Mutations in a minibinder against a PucR helix-turn-helix domain protein

A helical phenylalanine, with an arginine as its neighbour, marked the site addressed on the PucR C-terminal helix-turn-helix domain-containing protein of a Chloroflexota bacterium.

Target sequence: MSDTRYLAIAFSSRIANGNLRTAVTAAAPPDAKVVRTRSDVVAAVFEVEEDVDARSEGERLRRRVSKDADDDELSVAVSGPKRGATGAHLALLQAEQAVSLARTNGGKAKTTHFEDLGSYRFVLGQPESDIEAFAERVLGPLADDDRYADLVRTLEAYLKLHGSVNGVARELYLHRNTVRQRLRRIGQLTGAKLSSSDDRLALQLALLGRQALERIAS

Starting binder, 65 residues: DILKKELKKYGLSDDYEKYEKGFKKFAKSLNVTYDDMIKAFSTGNSFFKRSFLNLAEQFKDEIKN

Folding the sequences together gives this model.
Amino acid sequence: MSDTRYLAIAFSSRIANGNLRTAVTAAAPPDAKVVRTRSDVVAAVFEVEEDVDARSEGERLRRRVSKDADDDELSVAVSGPKRGATGAHLALLQAEQAVSLARTNGGKAKTTHFEDLGSYRFVLGQPESDIEAFAERVLGPLADDDRYADLVRTLEAYLKLHGSVNGVARELYLHRNTVRQRLRRIGQLTGAKLSSSDDRLALQLALLGRQALERIAS
Amino acid sequence: DILKKELKKYGLSDDYEKYEKGFKKFAKSLNVTYDDMIKAFSTGNSFFKRSFLNLAEQFKDEIKN
């Protein structure tokens, strides 16, 4: 039971709406669990051997489903193999999030692996409501209020440039004093201490999570 | 060593050097120091702990065989 390996493959199409689940069910192994996870996403989870080539399986199914569903821009993502029922659940979540991210970011007509997502892998693989709650707790008003967009850009530059006030000033075409004022305001709104490495890491992850959620929703 | 302690807590202490290599590469991609990232996992809330486990599992697969 705990040694069973599962692969998850998620398919996204915005034009094959009525046919997608049927095409996926026909292409997947007969024992696969097939579920619609979003209006434009169907995922299949099935048992595999540990040495399966996940990308090859994803691409094979992508071509088959693309033809059957008449969508030559079908996006596919894979996760796994992973162990046991907990692993199957995680693989499903990862694949579904990966296809949702990739379909708006160069993943059309391709098979993406969750491993291809770079830094997003740190915040994804968790329920999106938990990612959102974390980002809101850390960023406070910065998370959802467009009035603070300049502060968010300043914070992003500050973290990217490893805390260089001079670097941020150059990148944003601002005087150093303006950058310092914005950083002070960011601290007031978030409660974070930018001198604290723990707080900077939390801010970085919250911004990354917010960015991931925006891309998934778009 | 914080990484060893966390890996041992979850039964992942084999191949420590390969996990260390994976986490160091990931910290670089996030523009944070490795020590800060690992410290956050050990003292962090459930979000950080889930993130750690997901990444450790992924690096385990990359290490494989």

That residue, target Phe122, met binder Phe26, Met37, Phe41 and Leu55, which came from the binder's second, third and fourth helices. All structures and changes in binding were computed, not measured in the laboratory. Each mutant was made from the running best, initially the starting design, and every mutation was in the binder.

(1) Versus the running best, Phe26→Glu, Ala40→Leu and Asn45→Asp together were predicted to bind better. In helix 2, Glu26 gave up the ring's contacts with target Gly118 and Ser119, but stayed against Phe122 and formed a salt bridge with Arg121. Asp45, in a loop, paired with target Arg137, which the asparagine had only grazed. Leu40 in helix 3 set a larger hydrophobic group against target Leu201. Charge pairing and fuller packing may both have helped, and all three mutations were kept.

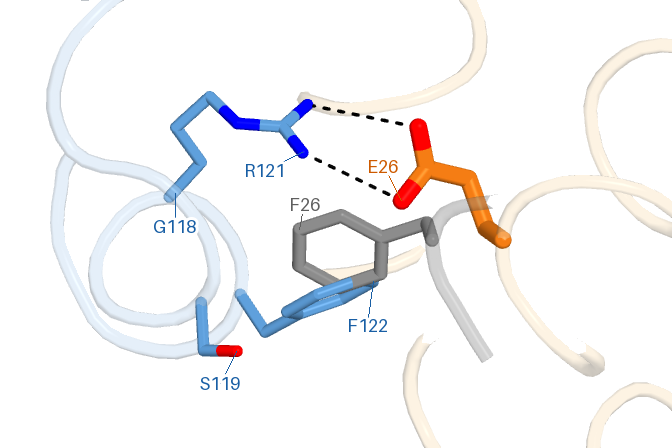
Phe26→Glu beside target Gly118, Ser119, Arg121 and Phe122, with the old side chain gray, the new one orange and target residues blue. Here and below, any dashes link polar atoms that lie close in one sampled model; the text counts only contacts that most of the models share.

(2) Asn31→Asp, Asp36→Leu and Phe47→Tyr were predicted to strongly disfavor complex formation. Loop residue 31 kept its hydrogen bond to target His162 but lost its packing there. Leu36 in helix 3 traded a hydrogen bond to target Ser197 for packing on Ser197, Asp198 and Leu201. In helix 4, Tyr47 hydrogen-bonded to the backbone of target Val123 instead of packing against that residue. A hydroxyl may have been costly in these largely hydrophobic surroundings, although its effect was not isolated.

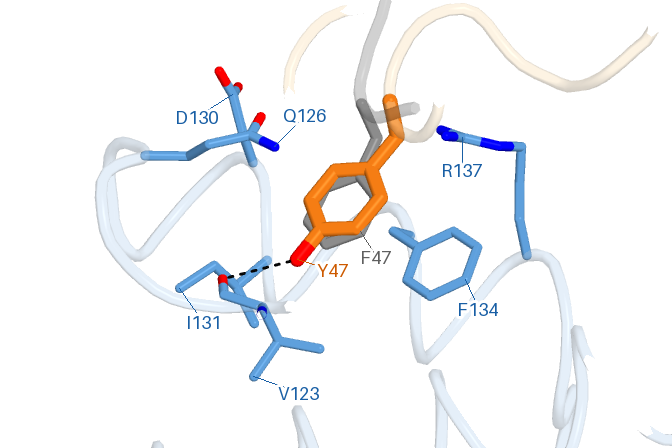
Phe47→Tyr among target Val123, Gln126, Ile131 and Phe134.

(3) Glu26→Leu, Asn31→Phe and Glu57→Phe were expected to leave the binder holding the target far less tightly. The mutant could not be placed reliably, so its contacts were unknown. Leucine could not have preserved the salt bridge to target Arg121, nor phenylalanine the side-chain hydrogen bond to target His162. Glu57 in helix 4 had only skimmed target Lys82 and Arg83.

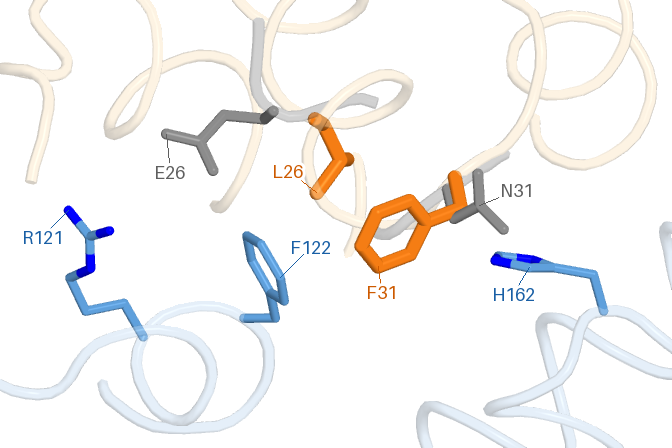
Glu26→Leu and Asn31→Phe with target Arg121, Phe122 and His162.

(4) The Phe47→His, Arg50→Ser mutant engaged the target, as modelled, much less strongly than the running best did. No dependable arrangement of the complex emerged. Phe47 had lain among target Val123, Gln126, Ile131 and Phe134, and binder Arg50 had rested on the same glutamine. A smaller, more polar ring probably suited that patch poorly, and shortening residue 50 may have removed further support.

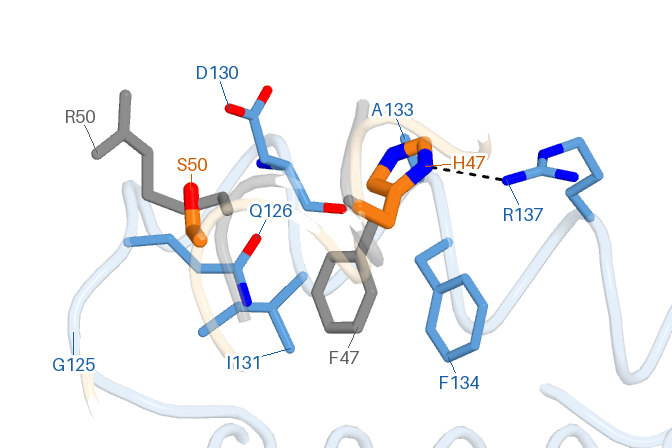
Phe47→His and Arg50→Ser near target Gln126, Asp130, Ile131 and Phe134.

(5) Compared with the running best, Phe47→Leu, Ser51→His and Asp61→Asn gave far worse predicted binding. All three lay in helix 4, and the binder's placement became uncertain. Ser51 had hydrogen-bonded to target Gln126 and the Phe122 backbone, a close approach that histidine may have been too bulky to reproduce. The mutations also removed the aromatic ring at position 47 and the charge that had paired Asp61 with target Lys82.

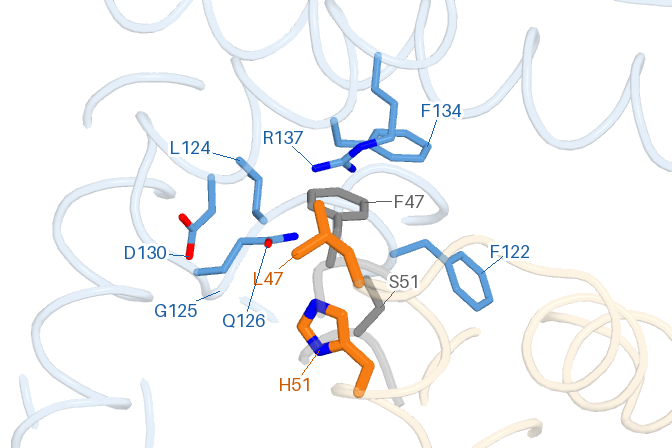
Phe47→Leu and Ser51→His with target Phe122, Gln126 and Phe134.

(6) Ser29→Glu and Lys60→Tyr left predicted complex formation about unchanged. Ser29 in helix 2 had lacked a steady partner, whereas Glu29 reached target Gly118 and Phe122 and hydrogen-bonded to the Ser119 backbone. Tyr60 in helix 4 rested against target Arg83, where lysine had brought two positive charges together. These apparently favorable contacts yielded no clear gain, and the mutant was not adopted.

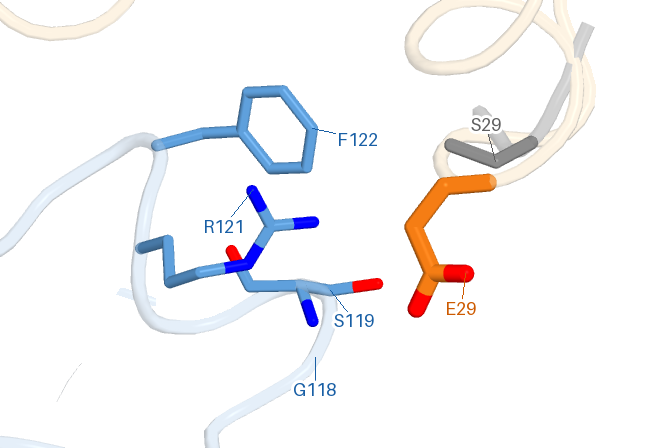
Ser29→Glu beside target Gly118, Ser119, Arg121 and Phe122.

(7) Ser29→Glu, Val32→Ser and Lys60→Tyr were expected to leave the binder holding the target more tightly. Glu29 met target Gly118 and Ser119, and Tyr60 again met target Arg83. Comparison with mutant 6 singled out Val32→Ser as the difference in this background. Serine touched target Leu201 as valine had, but binder Leu30 now reached that leucine while binder Met37 left it. The smaller loop residue may have let its neighbours settle differently. All three mutations were carried forward.

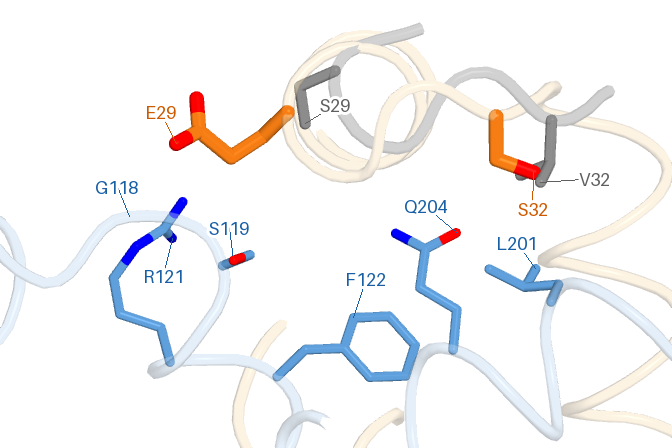
Ser29→Glu and Val32→Ser with target Gly118, Ser119, Leu201 and Gln204.

(8) The Gln58→Ile, Tyr60→Glu mutant was computed to engage the target less strongly than the running best did. In helix 4, Ile58 retained little of the glutamine's contact with target Glu115. Glu60 lost the tyrosine's packing on target Arg83 and formed no lasting salt bridge, despite its complementary charge. Either loss could have contributed.

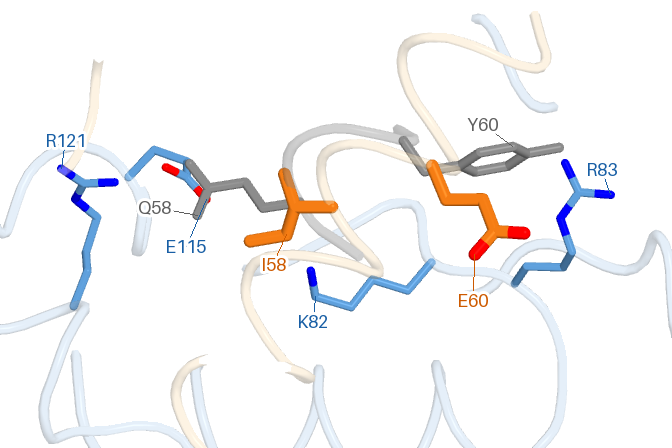
Gln58→Ile and Tyr60→Glu near target Lys82, Arg83, Glu115 and Arg121.

(9) Versus the running best, Ile38→Met with Gln58→Glu was predicted to bind better. Residue 58 exchanged contact with target Glu115 for a salt bridge to Arg121, giving that arginine a second acidic partner alongside binder Glu26. Binder Glu57 also paired with target Arg83. Residue 38 in helix 3 made no persistent target contact before or after, so the new charge pairs were the likelier explanation, though an indirect effect of methionine remained possible. Both mutations were kept.

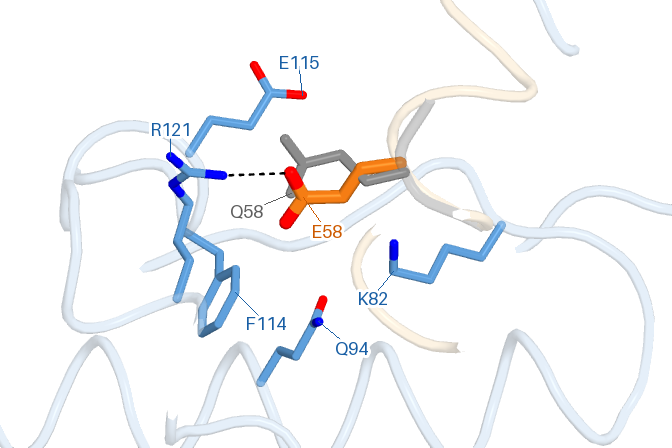
Gln58→Glu with target Lys82, Glu115 and Arg121.

(10) Asn54→Arg, Asp61→Glu and Lys64→Gly were predicted to disfavor complex formation. Along helix 4, Arg54 replaced a hydrogen bond to the target Gly125 backbone with bonds to those of Arg121, Phe122 and Leu124, while Glu61 reached target Arg83. Gly64 forfeited a salt bridge to target Glu50. Binder Glu57 and Tyr60 also lost target Arg83, and binder Glu58 switched from target Arg121 to Lys82. The disruption may have outweighed the new bonds.

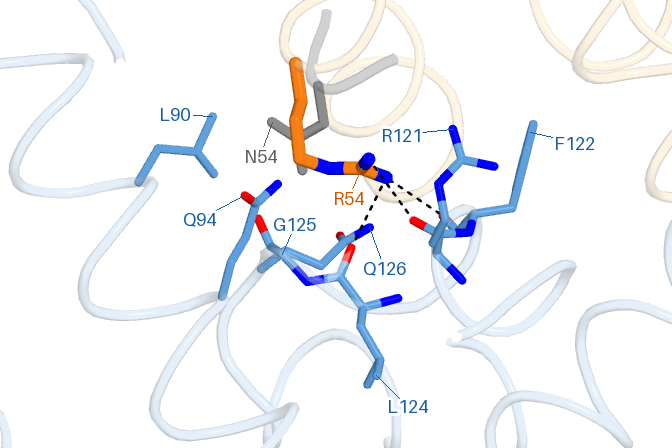
Asn54→Arg among target Leu90, Arg121, Phe122, Leu124 and Gly125.

(11) Glu29→Ala, Lys39→Asn and Asp45→Pro were expected to leave the binder far less tightly bound. Ala29 merely brushed target Ser119, losing the glutamate's packing and hydrogen bond. Asn39 in helix 3 hydrogen-bonded to target Asp198, against which lysine had lain. Pro45 abolished the salt bridge to target Arg137 and may have distorted the loop leading to binder Phe47, a plausible but unconfirmed source of the loss.

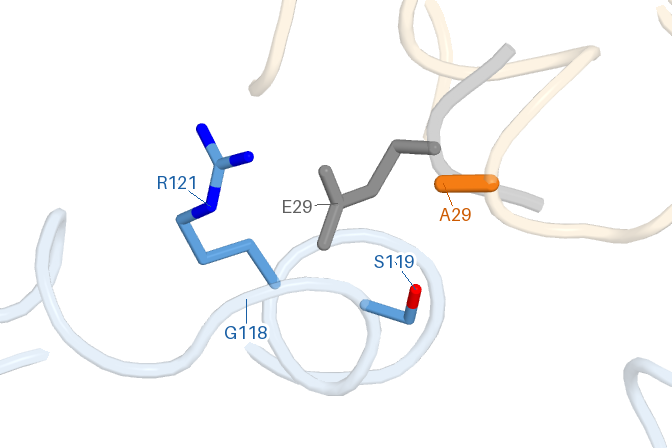
Glu29→Ala beside target Gly118, Ser119 and Arg121.

(12) The Leu30→Phe, Phe47→Leu, Glu58→Lys mutant engaged the target, in the prediction, far less strongly than the running best did. Its bound position was unresolved. Leu30 in helix 2 had fitted among target Ser119, Phe122, Leu201 and Leu205, where a ring may have been too large. Lys58 put a positive charge where glutamate had paired with target Arg121, and position 47 again lost its aromatic surface.

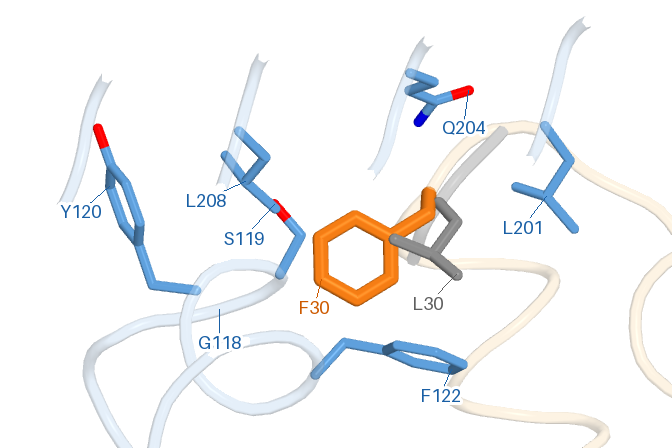
Leu30→Phe, laid onto the earlier design's pose, with target Ser119, Phe122, Leu201 and Gln204.

(13) Relative to the running best, Lys39→His, Ser51→His and Tyr60→Asp gave much worse computed binding. His39 added a hydrogen bond to target Asp198, and Asp60 replaced packing on target Arg83 with a salt bridge. His51, however, lost the serine's hydrogen bonds to target Gln126 and the Phe122 backbone, and binder helix 2 lost its packing on target Ser119. Together with mutant 5, this suggested that position 51 needed a small polar side chain.

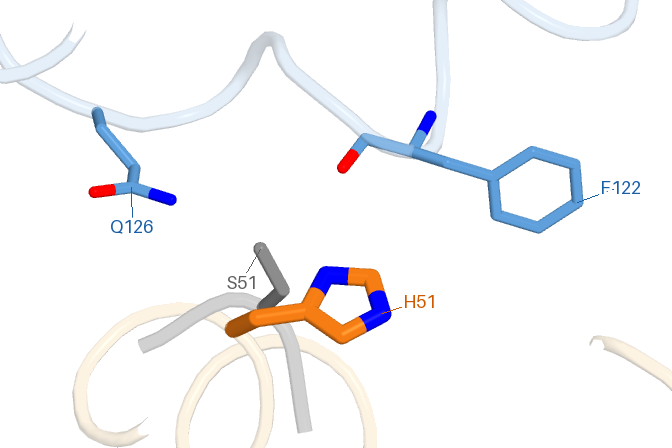
Ser51→His with target Phe122 and Gln126.

(14) Glu29→Phe, Asp36→Ser and Met37→Gln were predicted to disfavor complex formation severely. Phe29 still lay against target Gly118 and Ser119 but lost the hydrogen bond to the latter's backbone. Ser36 relieved a like-charge approach to target Asp198 and hydrogen-bonded to both it and Ser197. Gln37 stayed on target Phe122, although an amide probably suited that ring less well than methionine. The contacts alone did not explain so large a decline.

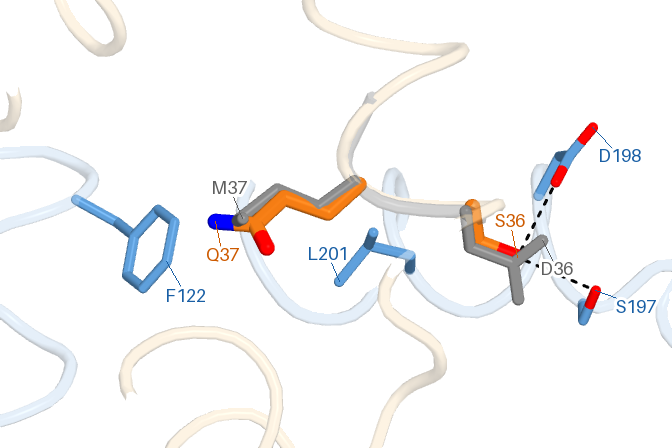
Asp36→Ser and Met37→Gln near target Phe122, Ser197, Asp198 and Leu201.

(15) Leu30→Phe, Phe47→Thr and Glu58→Asp were expected to leave the binder holding the target much less tightly. No trustworthy binding geometry was obtained. Threonine was probably too small to cover target Val123, Ile131 and Phe134 as Phe47 had. Phe30 may again have crowded the leucine's niche, and the shorter Asp58 may have fallen short of target Arg121.

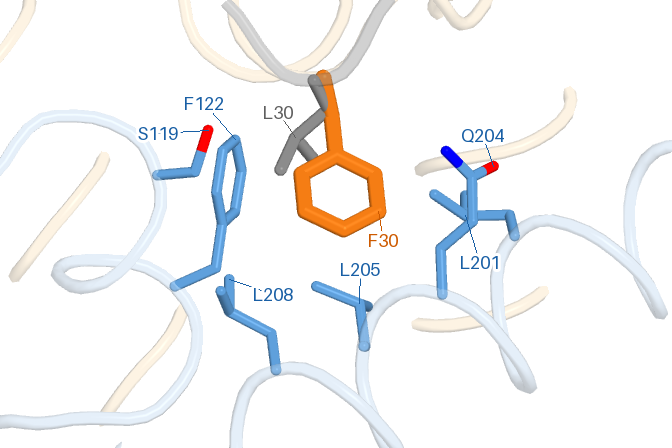
Leu30→Phe among target Ser119, Phe122, Leu201 and Leu205.

(16) The Glu29→Asp, Asn31→Gly, Tyr60→Lys mutant was modelled as engaging the target about as strongly as the running best did. Asp29 and Gly31 kept only glancing contact with target Ser119 and His162, respectively, and Lys60 lost the packing on target Arg83. Binder Glu57 exchanged its salt bridge to that arginine for contact with target Leu90. The lost contacts therefore appeared to contribute little. The running best was retained.

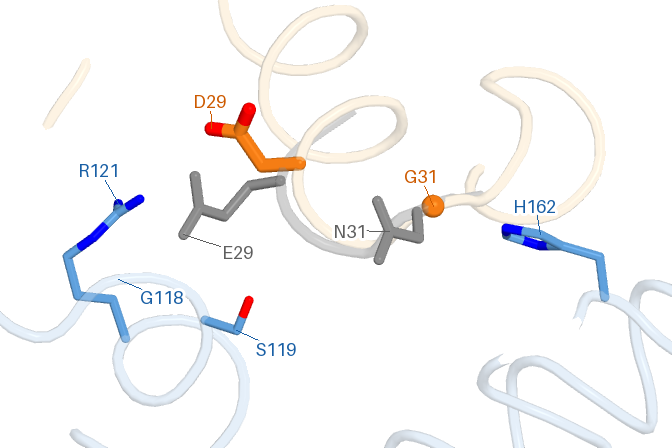
Glu29→Asp and Asn31→Gly with target Gly118, Ser119 and His162.

The best design overall was mutant 9, which had a confidently modelled interface and was predicted to bind far better than the start. It carried Phe26→Glu, Ser29→Glu, Val32→Ser, Ile38→Met, Ala40→Leu, Asn45→Asp, Gln58→Glu and Lys60→Tyr.

Final sequence: DILKKELKKYGLSDDYEKYEKGFKKEAKELNSTYDDMMKLFSTGDSFFKRSFLNLAEEFYDEIKN

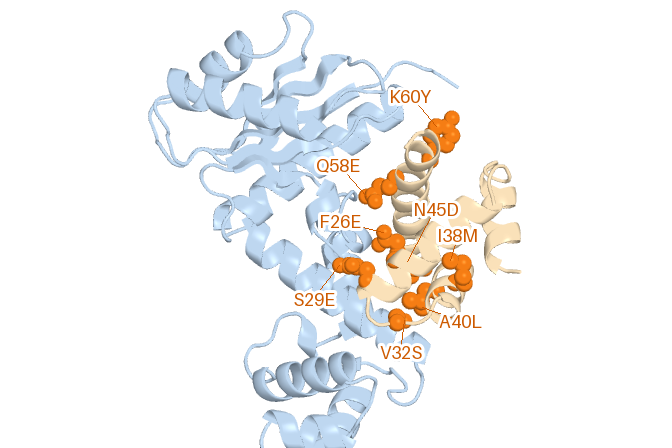
The final complex, with the target pale blue, the binder pale orange and side chains that differ from the start as orange spheres.

The predictions favored a hydrophobic centre bordered by acidic side chains, although most positional preferences were inferred from combined mutations. At the centre, binder Leu30, Met37, Leu40, Phe41, Phe48 and Leu55 covered the surface around target Phe122 and Leu201. Binder Phe47 supplied a nonpolar ring for target Val123, Ile131 and Phe134, and the small Ser51 hydrogen-bonded to target Gln126 and the Phe122 backbone. At the border, the favored designs offered Glu26 and Glu58 to target Arg121 and Asp45 to target Arg137, with serine preferred over valine at loop position 32. Binder positions 29, 31 and 60 tolerated some variation.

The predictions argued against replacing binder Phe47, enlarging Leu30 or Ser51, or removing the acids at positions 26, 36, 45 and 58, since every mutant that included such a change fared far worse. Additional hydrogen bonds or salt bridges elsewhere did not make up for those losses.